The target was a DUF2442 domain-containing protein from a Bacteroidota bacterium, and the starting design was a nanobody.

Target sequence: MNKIINISLQEPFKILCYFNNGEQRILDLKQALNPEQKYTKKVFDQKVFNQAKIGSFGEIFWEGIAEMKDLNGNVIPCEYDICPDFAYLNSKPI

Starting nanobody: QVQLVESGGGLVQVGGSLRLSCVVSGSVSPKSPMGWYRQAPGKRREMVADIYYDGSTEYAGSVKGRFTISRDNAKKTSYLQMNNVKPEDTGVYYCRLSWDRSYWGQGTQVTVSS

All structures and binding outcomes described here were computed, not measured. Numbering runs sequentially along each chain, without an antibody scheme.

The nanobody laid its CDR3 along a target strand and the helix following it. Binder Arg96 formed a salt bridge with target Asp81, to which binder Ser102 also hydrogen bonded. Binder Trp99 made a backbone hydrogen bond with target Cys83 and lay against that residue, Asp85, Phe86 and Leu89, while binder Asp100 and Arg101 met target Tyr80. CDR1, CDR2 and the framework added contacts with the target's Met1, Phe57, Met68, Leu71 and Cys83.

Each step changed the parent, meaning the best design so far. Changes always name binder residues.

## Step 1: CDR2 and CDR3

Glu58Asp + Arg96Lys + Asp100Ser + Arg101Tyr was disfavored by the calculation. The original residues had engaged target Phe57, Asp81, Phe86 and Tyr80, and the variant found no reliable pose. Even the charge-preserving changes altered reach or bonding geometry, but none could be blamed individually.

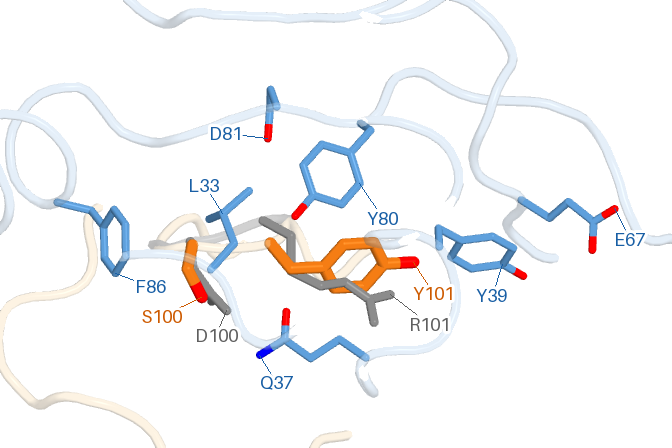
Asp100Ser + Arg101Tyr near target Tyr80, Asp81 and Phe86, with old side chains gray, new ones orange and target residues blue. Only one of the repeated predictions is pictured each time, with dashes for its possible hydrogen bonds; some don't hold up in repeat predictions, and the text doesn't count them.

## Step 2: Position 100

With Asp100Ile, the nanobody was expected to be a weaker binder. The aspartate had lain against target Phe86 and hydrogen bonded through its backbone to target Tyr80. Isoleucine gave no dependable placement, perhaps because branching beside the backbone suited this part of the loop poorly.

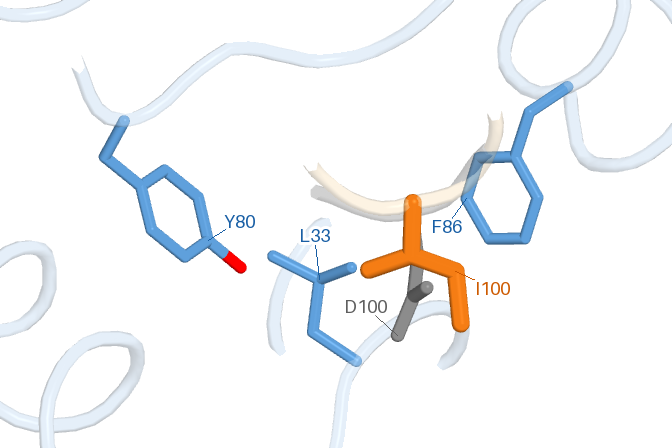
Asp100Ile beside target Leu33, Tyr80 and Phe86.

## Step 3: Position 99

The calculation disfavored Trp99Tyr, and the pose became uncertain. Tryptophan had spread across target Cys83, Asp85, Phe86 and Leu89. Tyrosine's smaller, more polar ring probably could not cover the same helical surface.

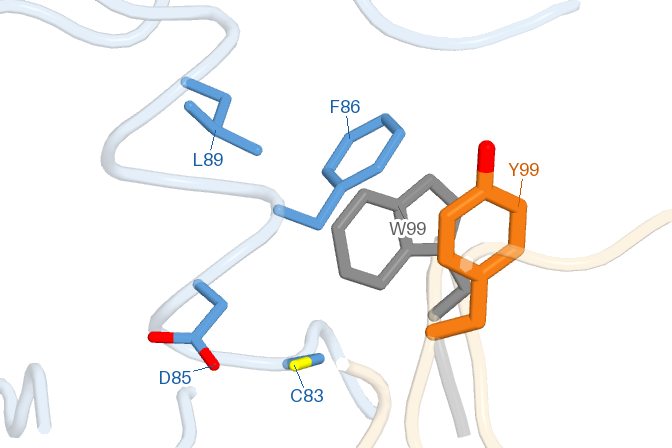
Trp99Tyr with target Cys83, Asp85, Phe86 and Leu89.

## Step 4: CDR1 and CDR3

Pro33Tyr + Trp99Val + Asp100Trp + Arg101Ile gave what was expected to be a weaker binder, with no convincing pose. The replaced residues had touched target Cys83, Tyr80 and the helix around Phe86. Moving the large ring along by one position evidently did not compensate, though the effects could not be separated.

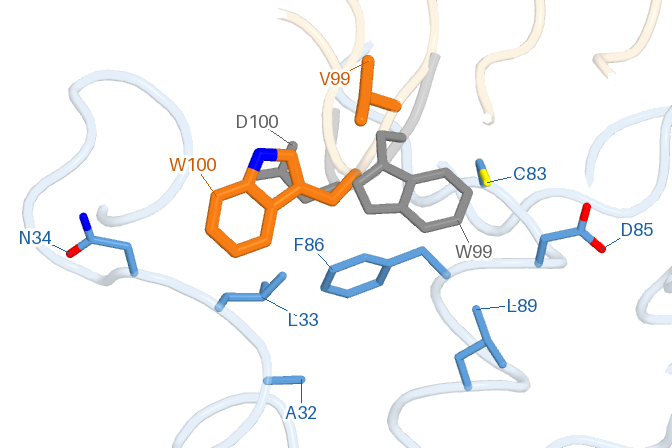
Asp100Trp + Trp99Val near target Leu33, Cys83, Phe86 and Leu89.

## Step 5: Across the CDRs

Pro33Asn + Tyr53Phe + Ser98Trp + Asp100Glu was favored by the calculation and became the parent. Binder Ser98 had only grazed target Asp81 and Cys83, whereas tryptophan rested on target Met1, Cys83 and Pro84. Binder Phe53 reached target Asp85, where tyrosine had made no lasting contact.

Binder Glu100 still touched target Phe86 but lacked the bond to target Tyr80, and binder Asn33 made only glancing contacts in place of proline's packing on target Cys83. Added aromatic packing was a plausible source of the gain, but no change was isolated.

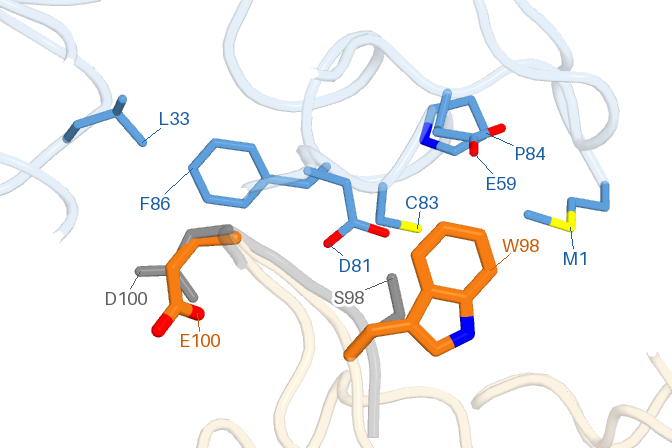
Asp100Glu + Ser98Trp with target Met1, Cys83, Pro84 and Phe86.

## Step 6: Position 52

Tyr52His was expected to bind about as well as the parent, which was retained. Histidine preserved the packing on target Met1 and hydrogen bonded to target Asp85, as binder Asn33 now did too. The new bonds may merely have repaid the cost of displacing water from the carboxylate.

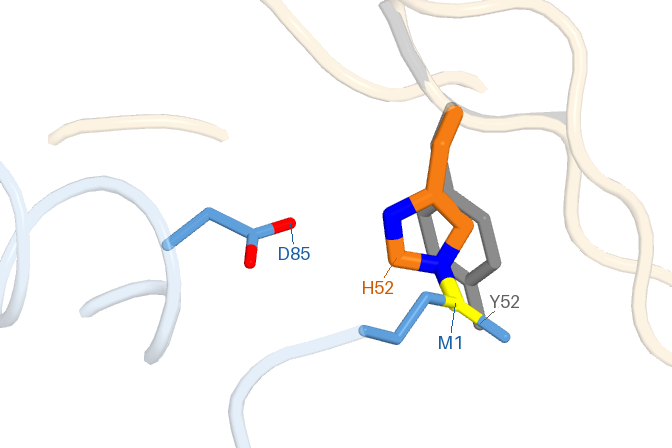
Tyr52His with target Met1 and Asp85.

## Step 7: Position 96

Arg96Ala was strongly disfavored by the calculation. Alanine could not replace the salt bridge to target Asp81, and no reliable pose emerged, suggesting that the arginine helped position CDR3.

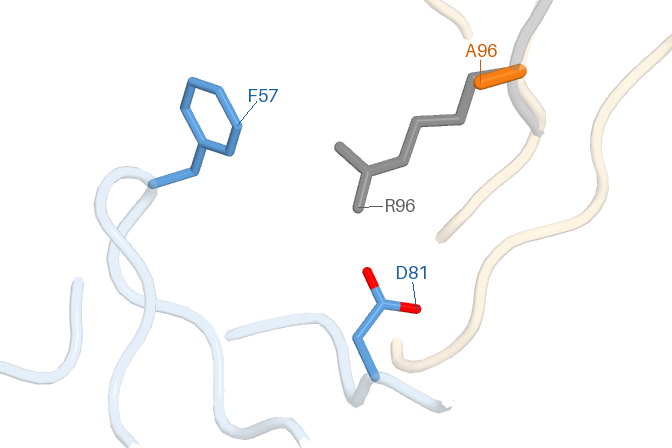
Arg96Ala, laid onto the parent's pose, near target Phe57 and Asp81.

## Step 8: Position 96

Arg96Asn was expected to be a much weaker binder, again without a clear placement. Asparagine can donate hydrogen bonds, but it is short and neutral. Polarity alone apparently could not replace arginine's reach and charge opposite target Asp81.

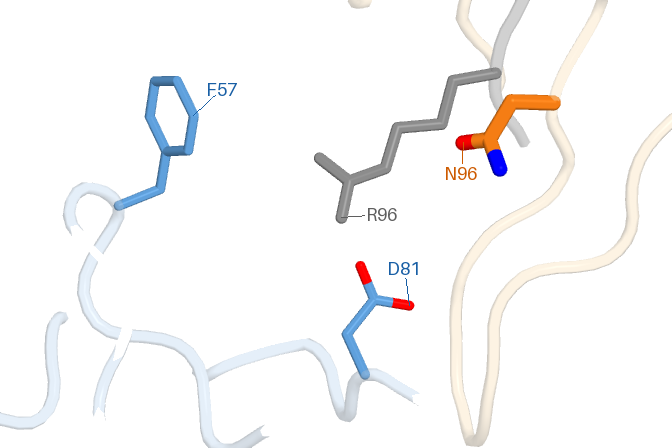
Arg96Asn near target Phe57 and Asp81.

## Step 9: CDR2 and CDR3

The calculation disfavored Tyr52Phe + Glu58Asp + Trp99His + Ser102Gly, and the nanobody docked differently. Binder position 52 left target Met1 for target Gln37 and Tyr39. Position 58 traded a salt bridge with target Lys3, present in this parent, for contacts with target Asn34 and Gln37.

Binder His99 bonded to target Glu79 instead of covering the helix, and binder Gly102 lost serine's bonds to target Asp81. The new contacts seemed a poor exchange for the old.

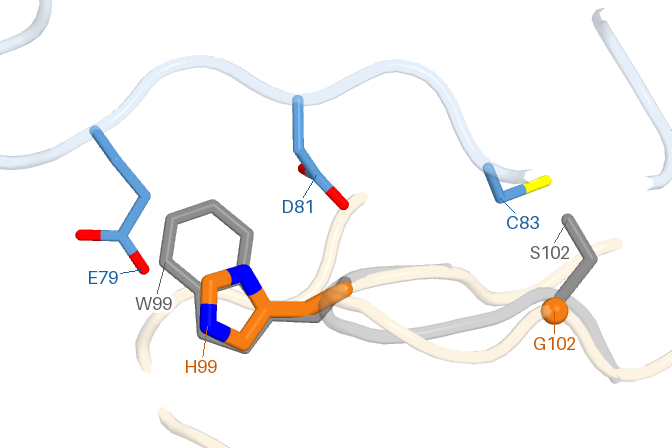
Trp99His + Ser102Gly near target Glu79, Asp81 and Cys83, with the old binder laid onto the new pose.

## Step 10: Position 100

Glu100Gln was expected to be a stronger binder and was carried forward. Glutamate had only leaned on target Phe86. Glutamine also reached target Leu33, hydrogen bonded to target Tyr80 and took over the backbone bond to target Cys83. Binder Trp99 lost its hold on that cysteine, and binder Arg45 left target Met68.

The two side chains are nearly the same size, so the likely advantage was a neutral amide, easier to bury among hydrophobic residues near an acidic strand.

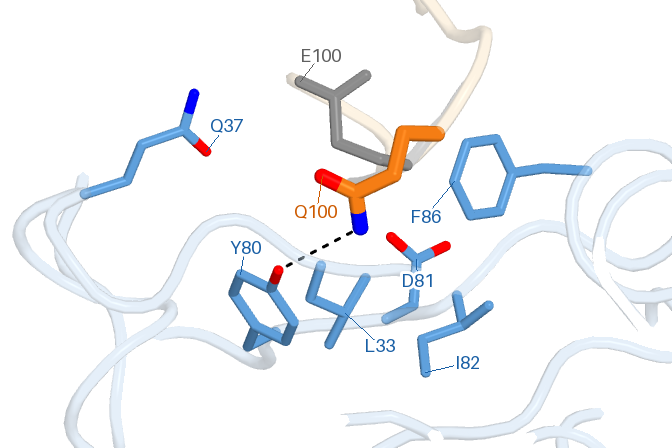
Glu100Gln with target Leu33, Tyr80 and Phe86.

## Step 11: Position 102

Ser102Tyr was heavily disfavored by the calculation, and the pose was no longer well defined. Serine had bonded to target Asp81 through both backbone and side chain. Tyrosine's hydroxyl sits at the end of a bulky ring, probably too far out for that close pairing.

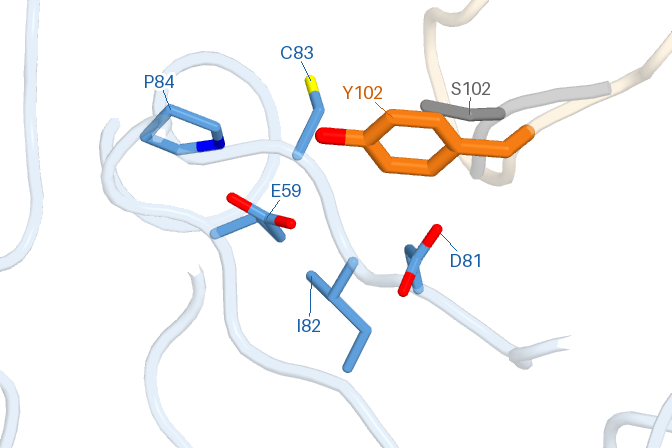
Ser102Tyr near target Glu59, Asp81 and Cys83.

## Step 12: CDR2 and CDR3

Tyr52Phe + Arg96Ser + Trp98Tyr + Ser102Asp was expected to be a far weaker binder and could not be placed reliably. In the parent, binder Tyr52 touched target Met1, binder Trp98 touched target Cys83, and binder Arg96 now only brushed target Asp81 and Cys83. Replacing serine's hydrogen bonds with a carboxylate facing target Asp81, while removing a nearby positive charge, plausibly caused repulsion.

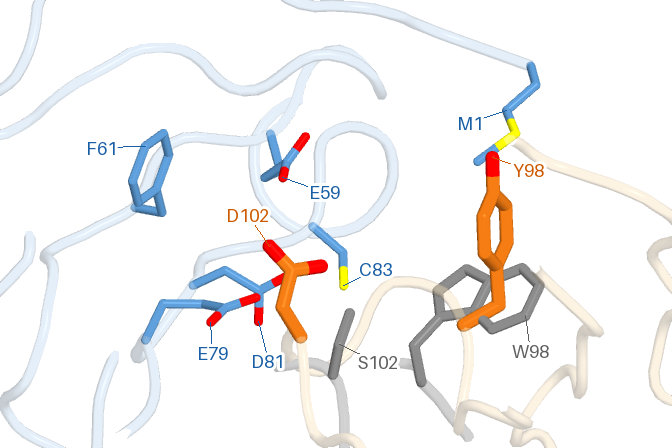
Ser102Asp + Trp98Tyr, laid onto the parent's pose, near target Met1, Asp81 and Cys83.

## Step 13: CDR2 and CDR3

The calculation strongly disfavored Tyr52Arg + Gln100His + Arg101Asn + Ser102Asn. Besides the residue touching target Met1, this replaced the whole binder stretch that gripped target Tyr80 and Asp81. No trustworthy pose remained, and the loss could not be assigned to one change.

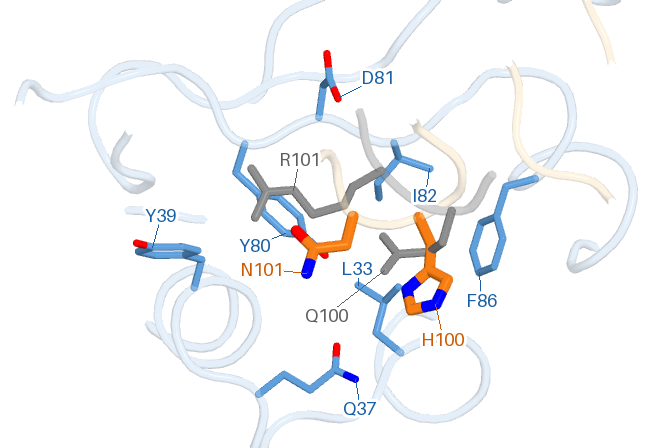
Gln100His + Arg101Asn near target Leu33, Tyr80, Asp81 and Phe86.

## Step 14: Position 100

Restoring the starting residue with Gln100Asp gave what was expected to be a much weaker binder. Aspartate kept target Phe86 but lost target Leu33 and the bonds to target Tyr80 and Cys83. Binder Tyr37 also left target Phe57.

Earlier contacts returned, pairing binder Arg45, Trp98 and Trp99 with target Met68, Pro84 and Cys83 respectively, but did not compensate. A short, charged side chain seemed ill suited to glutamine's site.

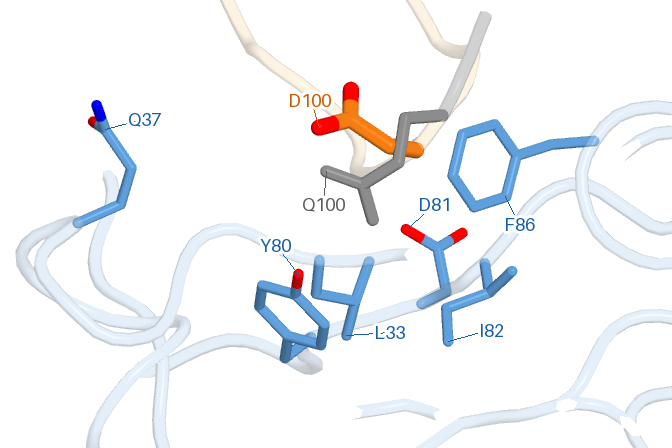
Gln100Asp with target Leu33, Tyr80 and Phe86.

## Step 15: Position 102

Ser102Asn was sharply disfavored by the calculation, leaving no credible pose. Although asparagine is polar and only modestly larger, it apparently could not reproduce serine's bonds to target Asp81. Together with the tyrosine result, this suggested a tight steric limit.

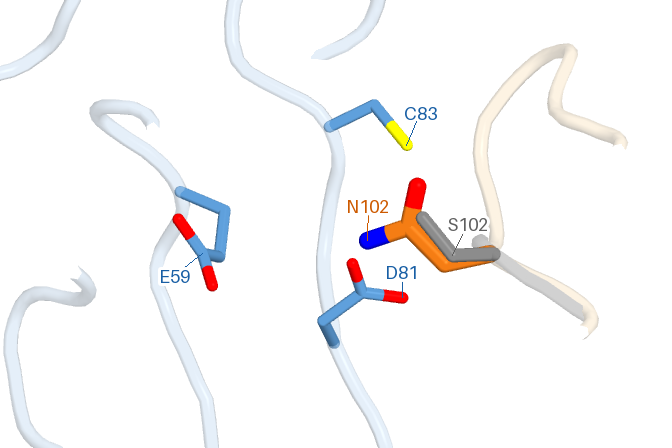
Ser102Asn, laid onto the parent's pose, near target Glu59, Asp81 and Cys83.

## Step 16: Position 101

With Arg101Asp, the design was expected to be a far weaker binder, and its placement became uncertain. Arginine had lain along target Tyr80. Aspartate offered less packing surface and put negative charge near target Glu79 and Asp81, and either could have caused the loss.

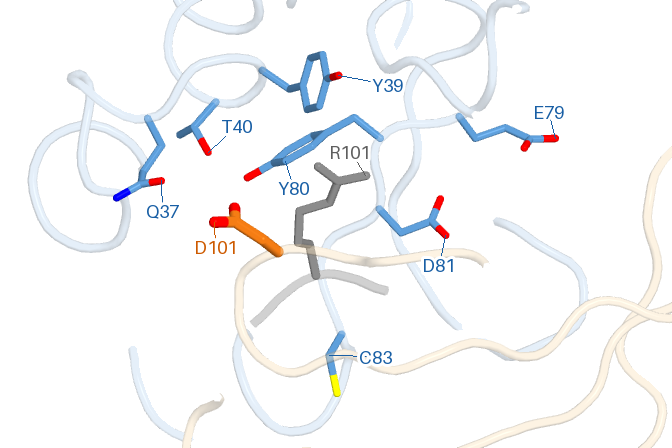
Arg101Asp near target Glu79, Tyr80 and Asp81.

## Step 17: Position 31

The calculation favored Lys31Ser, which became the parent. Neither residue at this CDR1 position touched the target consistently. Elsewhere, binder Arg45 and Trp104 settled on target Phe57, and binder Arg101 gained contact with target Asp81. The effect was presumably indirect, and the contacts did not reveal its cause.

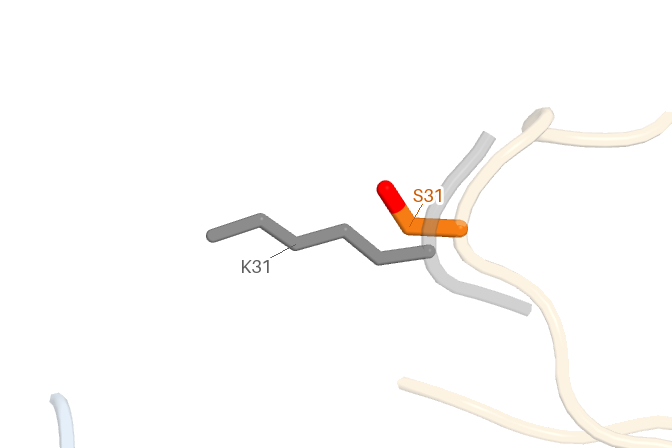
Lys31Ser, with no target residue close enough to be drawn.

## Step 18: Across the CDRs

Pro30Ser + Asn33Pro + Phe53Tyr + Gln100Pro was expected to be a weaker binder. The pose shifted. Binder position 30 stayed clear of the target, while binder Pro33 and Tyr53 gained contacts with target Cys83 and Asp85. Binder Pro100 kept target Leu33, Phe86 and the backbone bond to Cys83, but lost the bond to target Tyr80.

The framework left target Phe57 and gained contacts with target Leu71, while binder Trp98 reached target Glu59 and binder Arg101 left target Asp81. Any of the losses might have contributed.

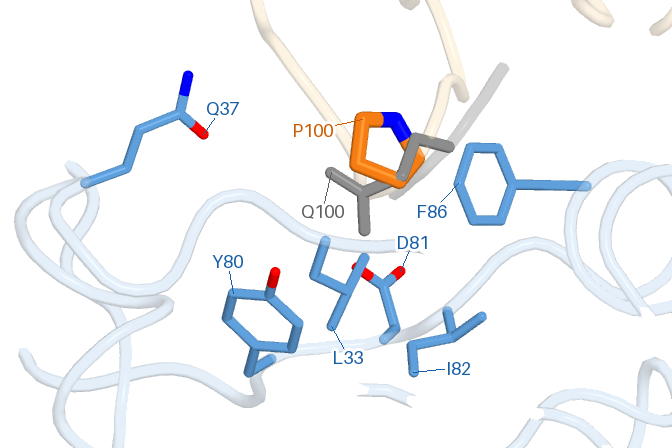
Gln100Pro with target Leu33, Tyr80 and Phe86.

## The resulting design

The best design came from step 17 and carried Lys31Ser + Pro33Asn + Tyr53Phe + Ser98Trp + Asp100Gln. It was expected to be a much stronger binder than the start, although its interface was predicted with only moderate confidence.

Final nanobody: QVQLVESGGGLVQVGGSLRLSCVVSGSVSPSSNMGWYRQAPGKRREMVADIYFDGSTEYAGSVKGRFTISRDNAKKTSYLQMNNVKPEDTGVYYCRLWWQRSYWGQGTQVTVSS

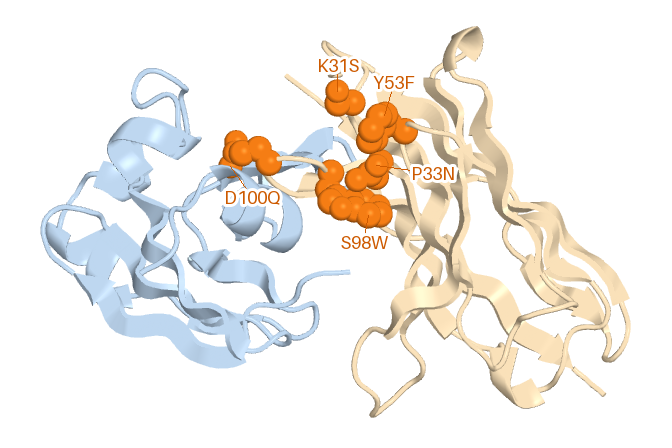
The final complex, with the target pale blue, the binder pale orange and side chains differing from the start as orange spheres.

## What the target wants

The predictions favored a CDR3 fitted closely to the target from Glu79 to Leu89. At binder position 99 they favored tryptophan, covering target Asp85, Phe86 and Leu89. At 100 they favored neutral glutamine, packing against target Leu33 and Phe86 and bonding to Tyr80. Position 101 suited arginine, lying along target Tyr80 and bonding to the Glu79 backbone, and 102 suited a small serine paired with target Asp81. Arginine was also preferred at 96, though its salt bridge faded after it was tested alone.

Binder Trp98 added packing on target Cys83, but its benefit was never isolated. In the framework, binder Tyr37, Arg45 and Trp104 gathered on target Phe57, and binder Gln106 met the target from Lys69 to Leu71, although none was varied.

The predictions argued against acidic residues at binder positions 100 and 101, anything larger than serine at 102, a smaller ring at 99, and short neutral residues at 96.